Nanobody design against a zinc-responsive transcriptional regulator

The target was a zinc-responsive transcriptional regulator from Gammaproteobacteria.

Target sequence: MSTARASGKRLRIGELAKATGVTVETLRYYEHQGLLTAPARGDNGYRYYSPENLERVHFILRAKAVGFTLKDIEELLSLEVQRESHTCQEVKDMAEAKLAEIEQRMSELARMREALSTLTDACCGGPMSAEHCTILSALAEGEVHAEHHHHSPDMEALAQKRDSHSSGC

Starting nanobody, numbered sequentially along the chain: QVQLVESGGGLVQAGGSLRLSCAASGSISSINEMGWYRQAPGKQRELVAAIEYSGSTDYADSVKGRFTISRDNAKNTVYLQMNSLKPGDTAVYYCNLELYSDGDTYDYWGQGTQVTVSS

Here is the predicted structure of the unmutated complex.
Amino acid sequence: MSTARASGKRLRIGELAKATGVTVETLRYYEHQGLLTAPARGDNGYRYYSPENLERVHFILRAKAVGFTLKDIEELLSLEVQRESHTCQEVKDMAEAKLAEIEQRMSELARMREALSTLTDACCGGPMSAEHCTILSALAEGEVHAEHHHHSPDMEALAQKRDSHSSGC
Amino acid sequence: QVQLVESGGGLVQAGGSLRLSCAASGSISSINEMGWYRQAPGKQRELVAAIEYSGSTDYADSVKGRFTISRDNAKNTVYLQMNSLKPGDTAVYYCNLELYSDGDTYDYWGQGTQVTVSS
Repeated sequence: MSTARASGKRLRIGELAKATGVTVETLRYYEHQGLLTAPARGDNGYRYYSPENLERVHFILRAKAVGFTLKDIEELLSLEVQRESHTCQEVKDMAEAKLAEIEQRMSELARMREALSTLTDACCGGPMSAEHCTILSALAEGEVHAEHHHHSPDMEALAQKRDSHSSGC
Repeated sequence: QVQLVESGGGLVQAGGSLRLSCAASGSISSINEMGWYRQAPGKQRELVAAIEYSGSTDYADSVKGRFTISRDNAKNTVYLQMNSLKPGDTAVYYCNLELYSDGDTYDYWGQGTQVTVSS
């Protein structure tokens, strides 16, 4: 018996989900969003997905893995289907925009890492009561703020304060 | 474990109307599609109407504009309103329920209900 990727083998939605590793709910969502071509009905009336549908799900999954949103993927699929009508520069521009977003997110994560490193370095851990936990105290007293898109002055102040109060860890 | 019970069939004069019902019970997992099929003597079973999880409907060309499929998700029940019936609509009508679980697709069928349209 041929695998799901064999030429001409038709899949129903459960089998497509198994072959691609996504849930049926995810496939239904892609179909509703127009990211998958509508399945054809066989002579028995059942809906069958083609090898092209399988390949398209894999395309979507690979694009998601590098950080494209479903909105981006809709545009990428349009370019993929109509390569003759588009330039490689159009695709490169999309990829460069995504790369810039990723670089910005990396900077935000780096700031979050520094904030957490400061908090964890100031706390010895161990079996002591949570009543005396420096991390909980800092969070409760408002000395730590969740990072959004900006460097937080509170995080700088907390880092300096903890260095000054280097505890008996 | 899934049971489908059709009702609403019968004898009707051409031009008349019938409403078929199909109630599903038992261990019903995730429904992907519900449908009505029919089989006339000596012919293959054919799809009449289907309604997908999203509410989208699909109809055989021979019944478009005359038949309407609908569902009541709270009751796991699907309906087929059949108007302007023709002798060619005479058949046994079957309810189908397409489920999925653990990456597999399952079909359940009712016993069928006879629809006879007299000229």

None of these nanobodies was made or assayed, and every structure and effect on binding is a prediction.

The first trial, N32W in CDR1, sent computed binding sharply down from the starting design, which served as the baseline. The asparagine had rested against target I13, whereas the tryptophan found no lasting contact, and binder Y53 also stopped lying against target R28. The indole was probably too bulky for the space.

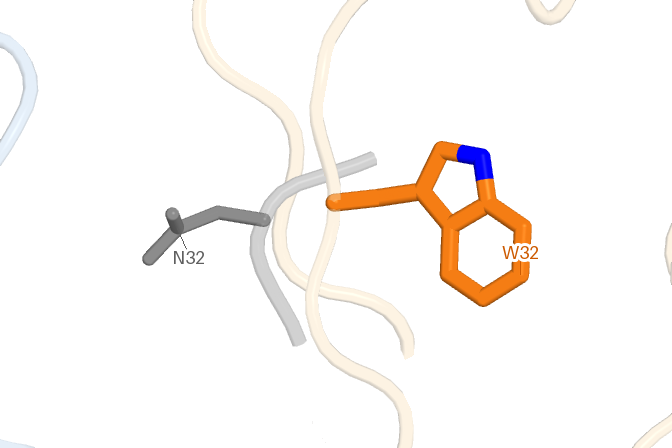
N32W, with the old binder laid onto the new pose, shows the old side chain in gray and the new in orange, while target residues, blue in the close-ups, are too distant to appear. In every panel, a dashed line is a polar contact in that particular model; the description keeps to bonds found in a majority of the models.

E33H+Y53H+D58E also came out far behind in the prediction. Binder E33 in CDR1 and D58 in CDR2 had both formed salt bridges with target R41, while Y53 in CDR2 had leaned on target R28 and hydrogen-bonded to its backbone. The variant could not be placed reliably on the target. Disturbing the acids around R41 was a plausible cause, but the mutations were not tested separately.

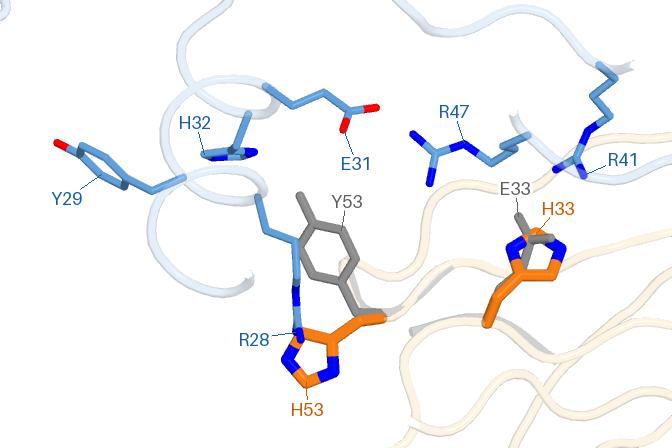
Y53H and E33H are shown near target R28, Y29, E31, H32, R41 and R47, with the variant laid onto the baseline's pose.

With D107Y in CDR3, the nanobody was expected to be a much weaker binder. The aspartate had paired with the positive charge of target R12 and sat against target Y46. The model found no convincing arrangement with tyrosine, which suggested that a large neutral ring could not stand in for a compact polar group there.

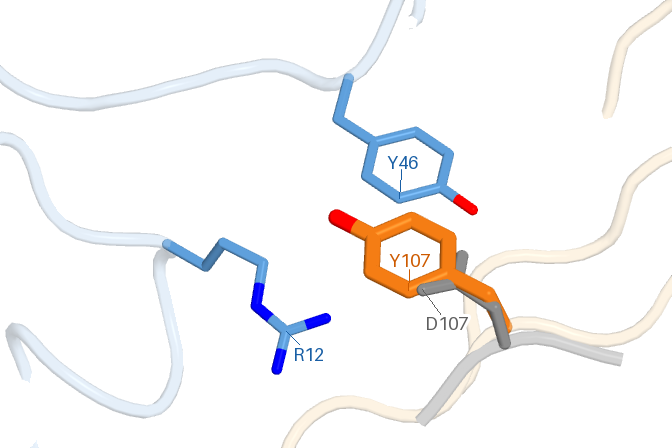
D107Y is shown with target R12 and Y46.

T105E, also in CDR3, underperformed in silico. The threonine had touched target R12 and hydrogen-bonded to target E15 and the backbone of G14. Glutamate lay against R12 and G14, but its only hydrogen bonding was to the E15 backbone. Binder I31 gained a backbone hydrogen bond to target R28, and binder D104 no longer sat near the like charge of E15, yet these gains did not compensate. Bringing a new acid toward E15 may have been the cost.

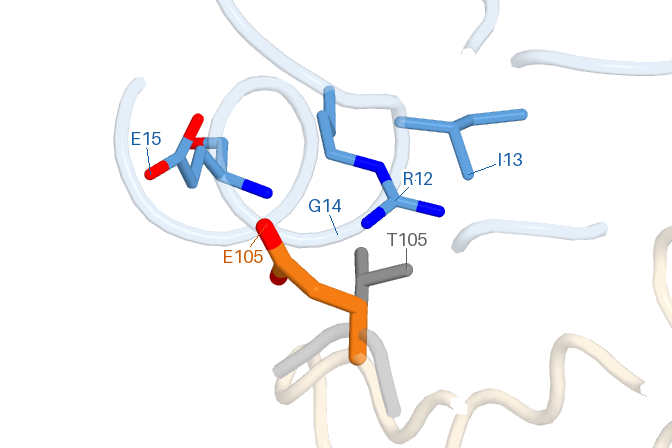
T105E is shown with target R12, I13, G14 and E15.

Computed binding fell steeply with D107R. The mutation replaced the acidic partner of target R12 with a long, positively charged side chain, and no dependable complex emerged. Repulsion from R12 and crowding beside target Y46 were both reasonable explanations.

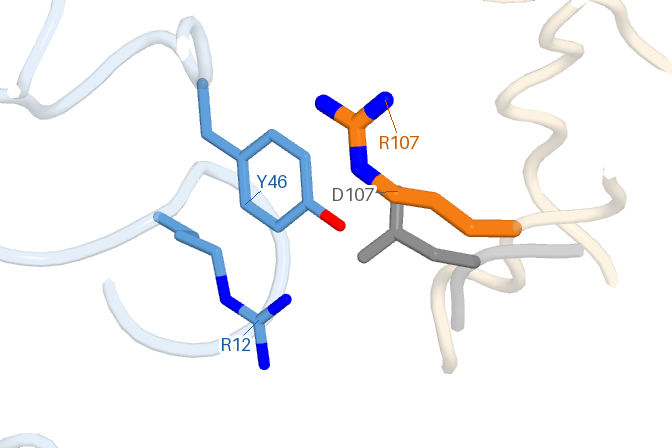
D107R is shown with target R12 and Y46.

T105N left predicted binding about level with the baseline and was not kept. Asparagine preserved the threonine's contact with target R12 and its hydrogen bond to the G14 backbone, but dropped the bonds to target E15. Meanwhile binder E98 settled against R12, and the close approach of binder D104 to E15 disappeared. The bonds to E15 therefore seemed expendable, and a small neutral polar residue appeared to suit this position better than glutamate.

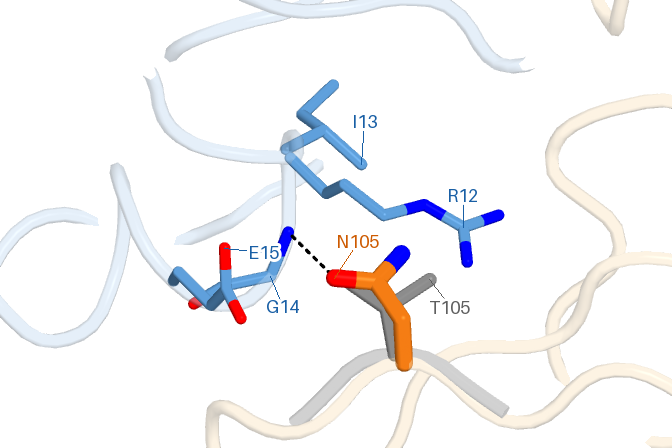
T105N is shown with target R12, I13, G14 and E15.

A50D+D102E+D107H underperformed badly in silico. Binder A50 in CDR2 had only grazed target R41, and D102 in CDR3 had only grazed target K18, whereas D107 had held a salt bridge to target R12. The variant's position on the target was uncertain. The loss of D107 was the natural suspect after the earlier single mutations, though the other two changes could have contributed.

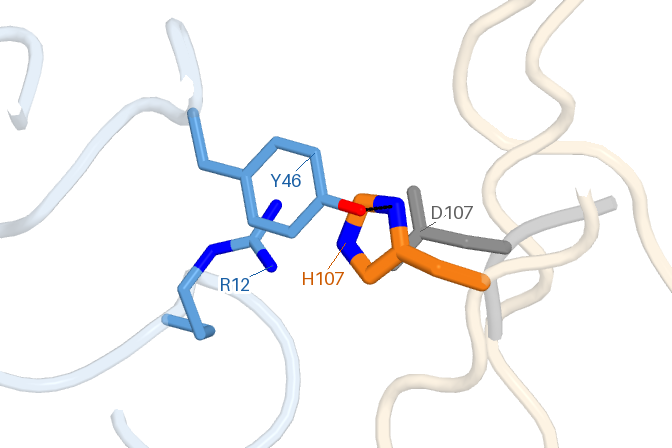
D107H is shown with target R12 and Y46.

N96F, at the base of CDR3, came out behind in the prediction. The phenylalanine made real contact with target Y46, which the asparagine had merely brushed. Binder I31 gained a backbone hydrogen bond to target R28, and binder D104 lost its proximity to target E15, while T105 lost its hydrogen bonds to E15. Since T105N had shed those bonds without penalty, the contacts did not clearly explain the decline.

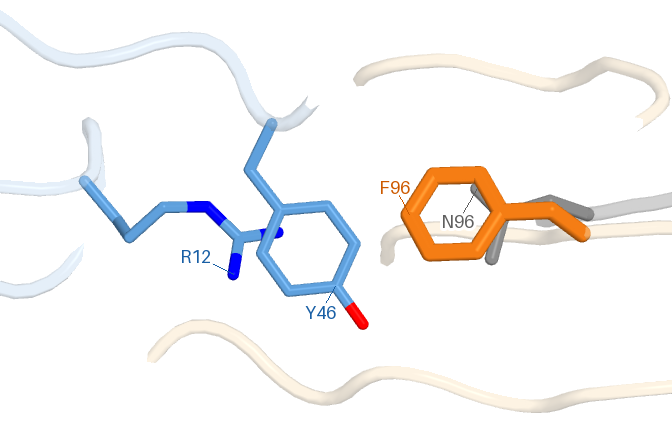
N96F is shown with target R12 and Y46.

S30K in CDR1 outperformed the baseline in silico. The serine had hardly reached target E25, but lysine extended along that glutamate and formed a salt bridge with it. A long, positive side chain at the edge of the interface apparently picked up an acid with no charged partner on the binder, without displacing other contacts. The S30K design became the baseline.

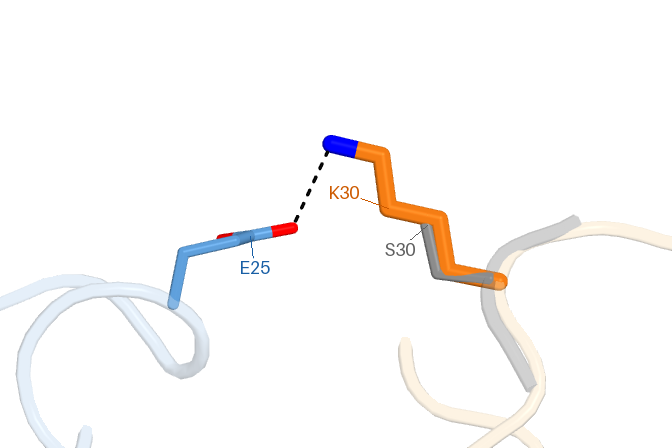
S30K is shown with target E25.

Adding Y100Q in CDR3 drove computed binding far down. The tyrosine had covered target V24, E25 and R28, all in a helix, and hydrogen-bonded to E25 and R28. With glutamine, the prediction did not settle on a trustworthy binding mode. A flexible polar side chain may have been a poor match for the surface that the ring had covered.

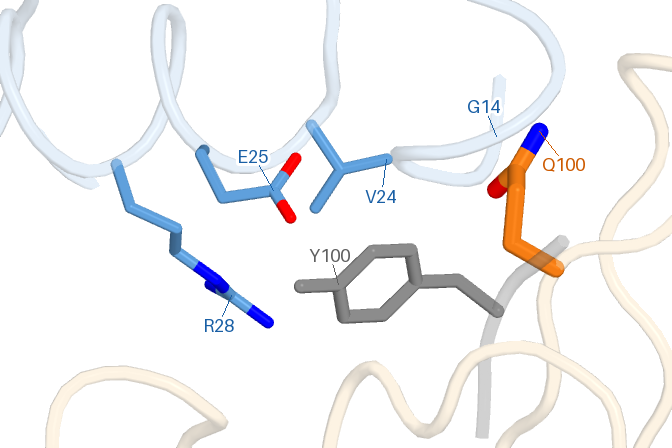
Y100Q is shown with target G14, V24, E25 and R28.

D58Y+Y100G+D107N made little difference to predicted binding, and the baseline stayed. Binder Y58 lay against target R41 in place of the salt bridge, and G100 only skimmed target I13 and V24. N107 kept the contact with target Y46 and hydrogen-bonded to target R12. Elsewhere, binder E52 formed a salt bridge with R41, framework L47 met target G45, and the K30 backbone bonded to target R28, while binder G103 lost a backbone bond to target E15. These rearrangements may have offset the losses. Neither the ring at 100 nor the charge at 107 was indispensable in this combination, although no mutation was shown to be harmless alone.

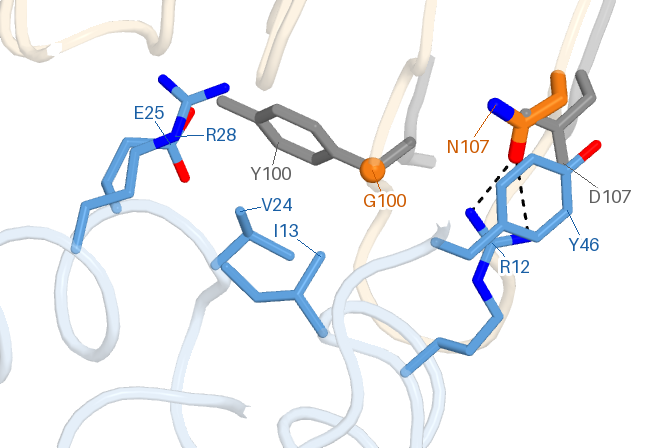
Y100G and D107N are shown with target R12, I13, V24, E25, R28 and Y46.

E52D+E98D+D107T was expected to bind much more weakly than the baseline. In that baseline, binder E52 in CDR2 sat near the like charge of target E31, while E98 and D107 in CDR3 both formed salt bridges with target R12. No reliable complex was obtained. Shortening one of these acids and removing the other may have left R12 poorly paired, though E52D could not be excluded.

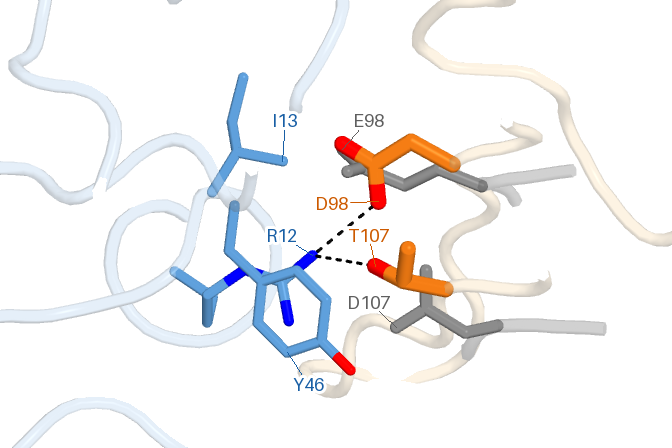
D107T and E98D are shown with target R12, I13 and Y46.

The prediction put N32H+T105D+D107P far behind as well. Binder N32 had touched target I13, T105 had hydrogen-bonded to target G14 and E15, and D107 had paired with target R12. The variant had no well-defined placement. An acid near E15, a proline constraining CDR3 and a larger residue at 32 were all possible liabilities.

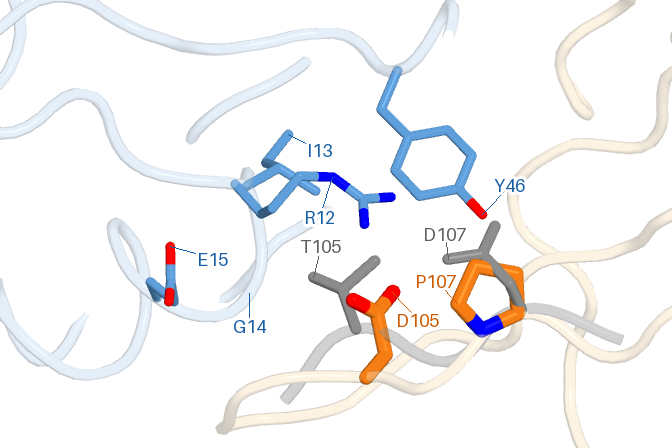
T105D and D107P are shown with target R12, I13, G14, E15 and Y46.

Computed binding dropped heavily with I31V+D58V+T105V. Binder I31 in CDR1 had been only loosely near target R28, but D58 had formed a salt bridge with target R41, and T105 had hydrogen-bonded to target G14 and E15. The model could not position the variant with confidence. Valine offers neither a charge nor a hydroxyl, so losing polar groups at two sites together may have been too costly.

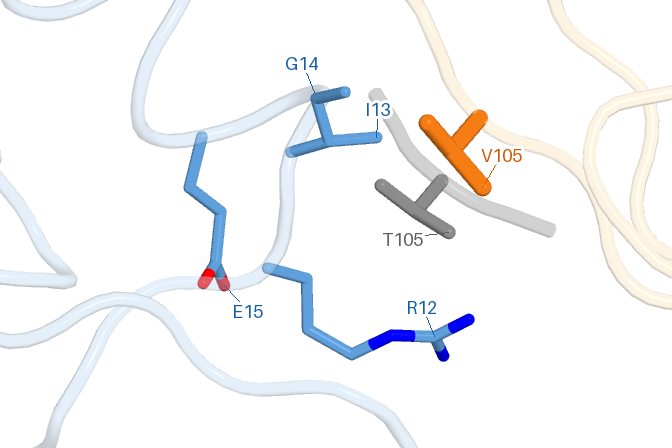
T105V is shown with target R12, I13, G14 and E15.

Y53Q+G103R+D104N came out ahead in the prediction. In CDR3, G103 had made a backbone hydrogen bond with target E15, whereas R103 stretched across target A17, G21 and V22. N104 replaced an acid that had sat near E15 and hydrogen-bonded to target K18, and the backbone of binder D102 bonded to that of target V24. In exchange, Q53 kept little of the tyrosine's contact with target R28, binder Y100 lost its hydrogen bond to target E25, and T105 lost its hold on target R12 and G14. Added surface and reduced repulsion probably outweighed these losses, but no single mutation could take the credit. All three joined S30K in the baseline.

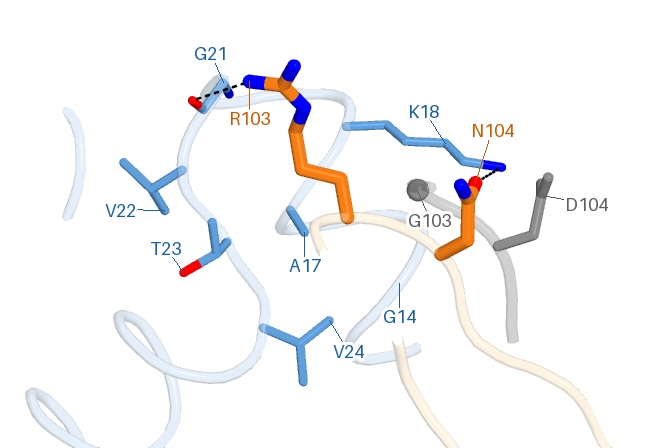
G103R and D104N are shown with target G14, A17, K18, G21, V22, T23 and V24.

S54T in CDR2 performed about the same in silico and was not carried forward. The serine had no persistent contact, and the threonine reached target H32. That extra contact at the rim seemed to be worth little.

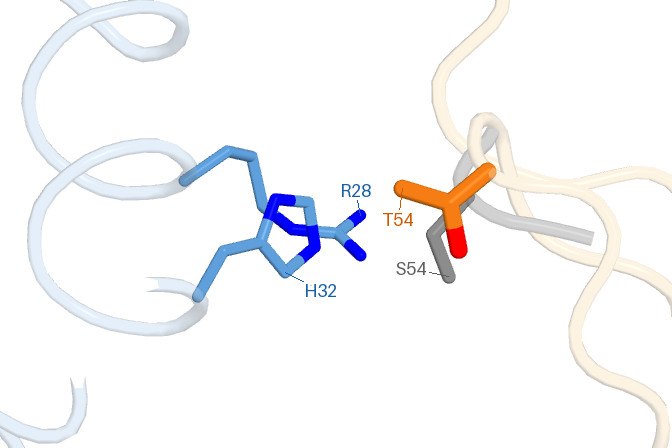
S54T is shown with target R28 and H32.

N32G+T105W+Y106K was expected to be a far weaker binder. In the baseline, binder N32 now hydrogen-bonded to target R28, T105 lay only lightly against target I13, G14 and V24, and Y106 in CDR3 had no regular contact. The variant yielded no credible complex. Losing the bond to R28, crowding by tryptophan or a change in loop shape could each have been responsible.

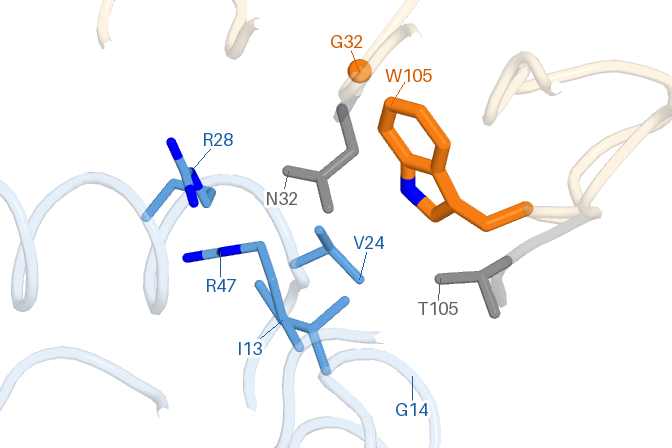
T105W and N32G are shown near target I13, G14, V24, R28 and R47, with the variant laid onto the baseline's pose.

Y100F left computed binding essentially unchanged, and the tyrosine was retained. Phenylalanine rested on target V24 and E25 just as tyrosine had. The hydroxyl was no longer hydrogen-bonding to the target in this baseline, which likely explained why removing it cost nothing evident.

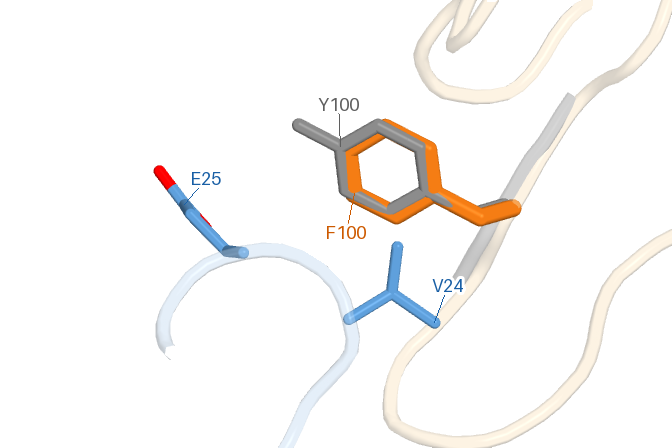
Y100F is shown with target V24 and E25.

The best design overall carried S30K+Y53Q+G103R+D104N. It was expected to be a stronger binder than the starting nanobody, and its interface was predicted with moderate confidence.

Final sequence: QVQLVESGGGLVQAGGSLRLSCAASGSISKINEMGWYRQAPGKQRELVAAIEQSGSTDYADSVKGRFTISRDNAKNTVYLQMNSLKPGDTAVYYCNLELYSDRNTYDYWGQGTQVTVSS

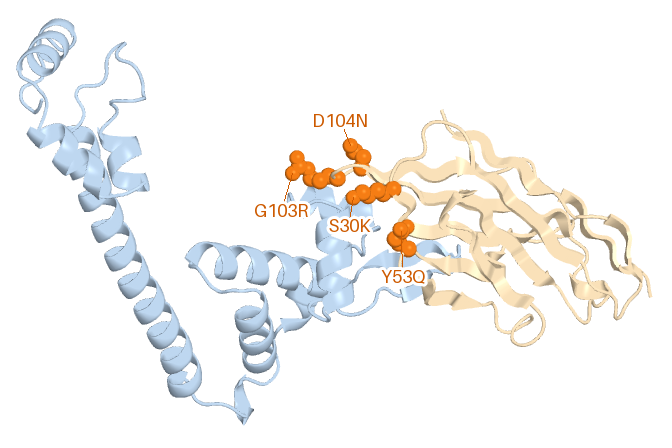
The final complex shows the target in pale blue and the binder in pale orange, with side chains that differ from the start as orange spheres.

The predictions favored acidic partners for the target's arginines: binder E98 and D107 for R12, E33 and D58 for R41, and E52 for R28, which also hydrogen-bonded to binder N32. Position 107 appeared to need a compact polar side chain, with asparagine the only replacement tolerated, and only alongside other mutations. Framework L47 and W109 added contact with target R41 and Y46, respectively.

Along the target's helices, the predictions favored lysine at binder position 30 to pair with E25, and an aromatic ring at 100 over V24 and E25, although glycine there passed in one combination. They also favored the set that placed arginine at 103 across target A17, G21 and V22 and a neutral amide at 104 beside K18. Position 105 did best with a small neutral polar residue. The changes to avoid, by these predictions, were a bulky or positive side chain at 107, a new acid at 105, glutamine at 100, and large rings at 32 or 96, even where the ring gained a contact.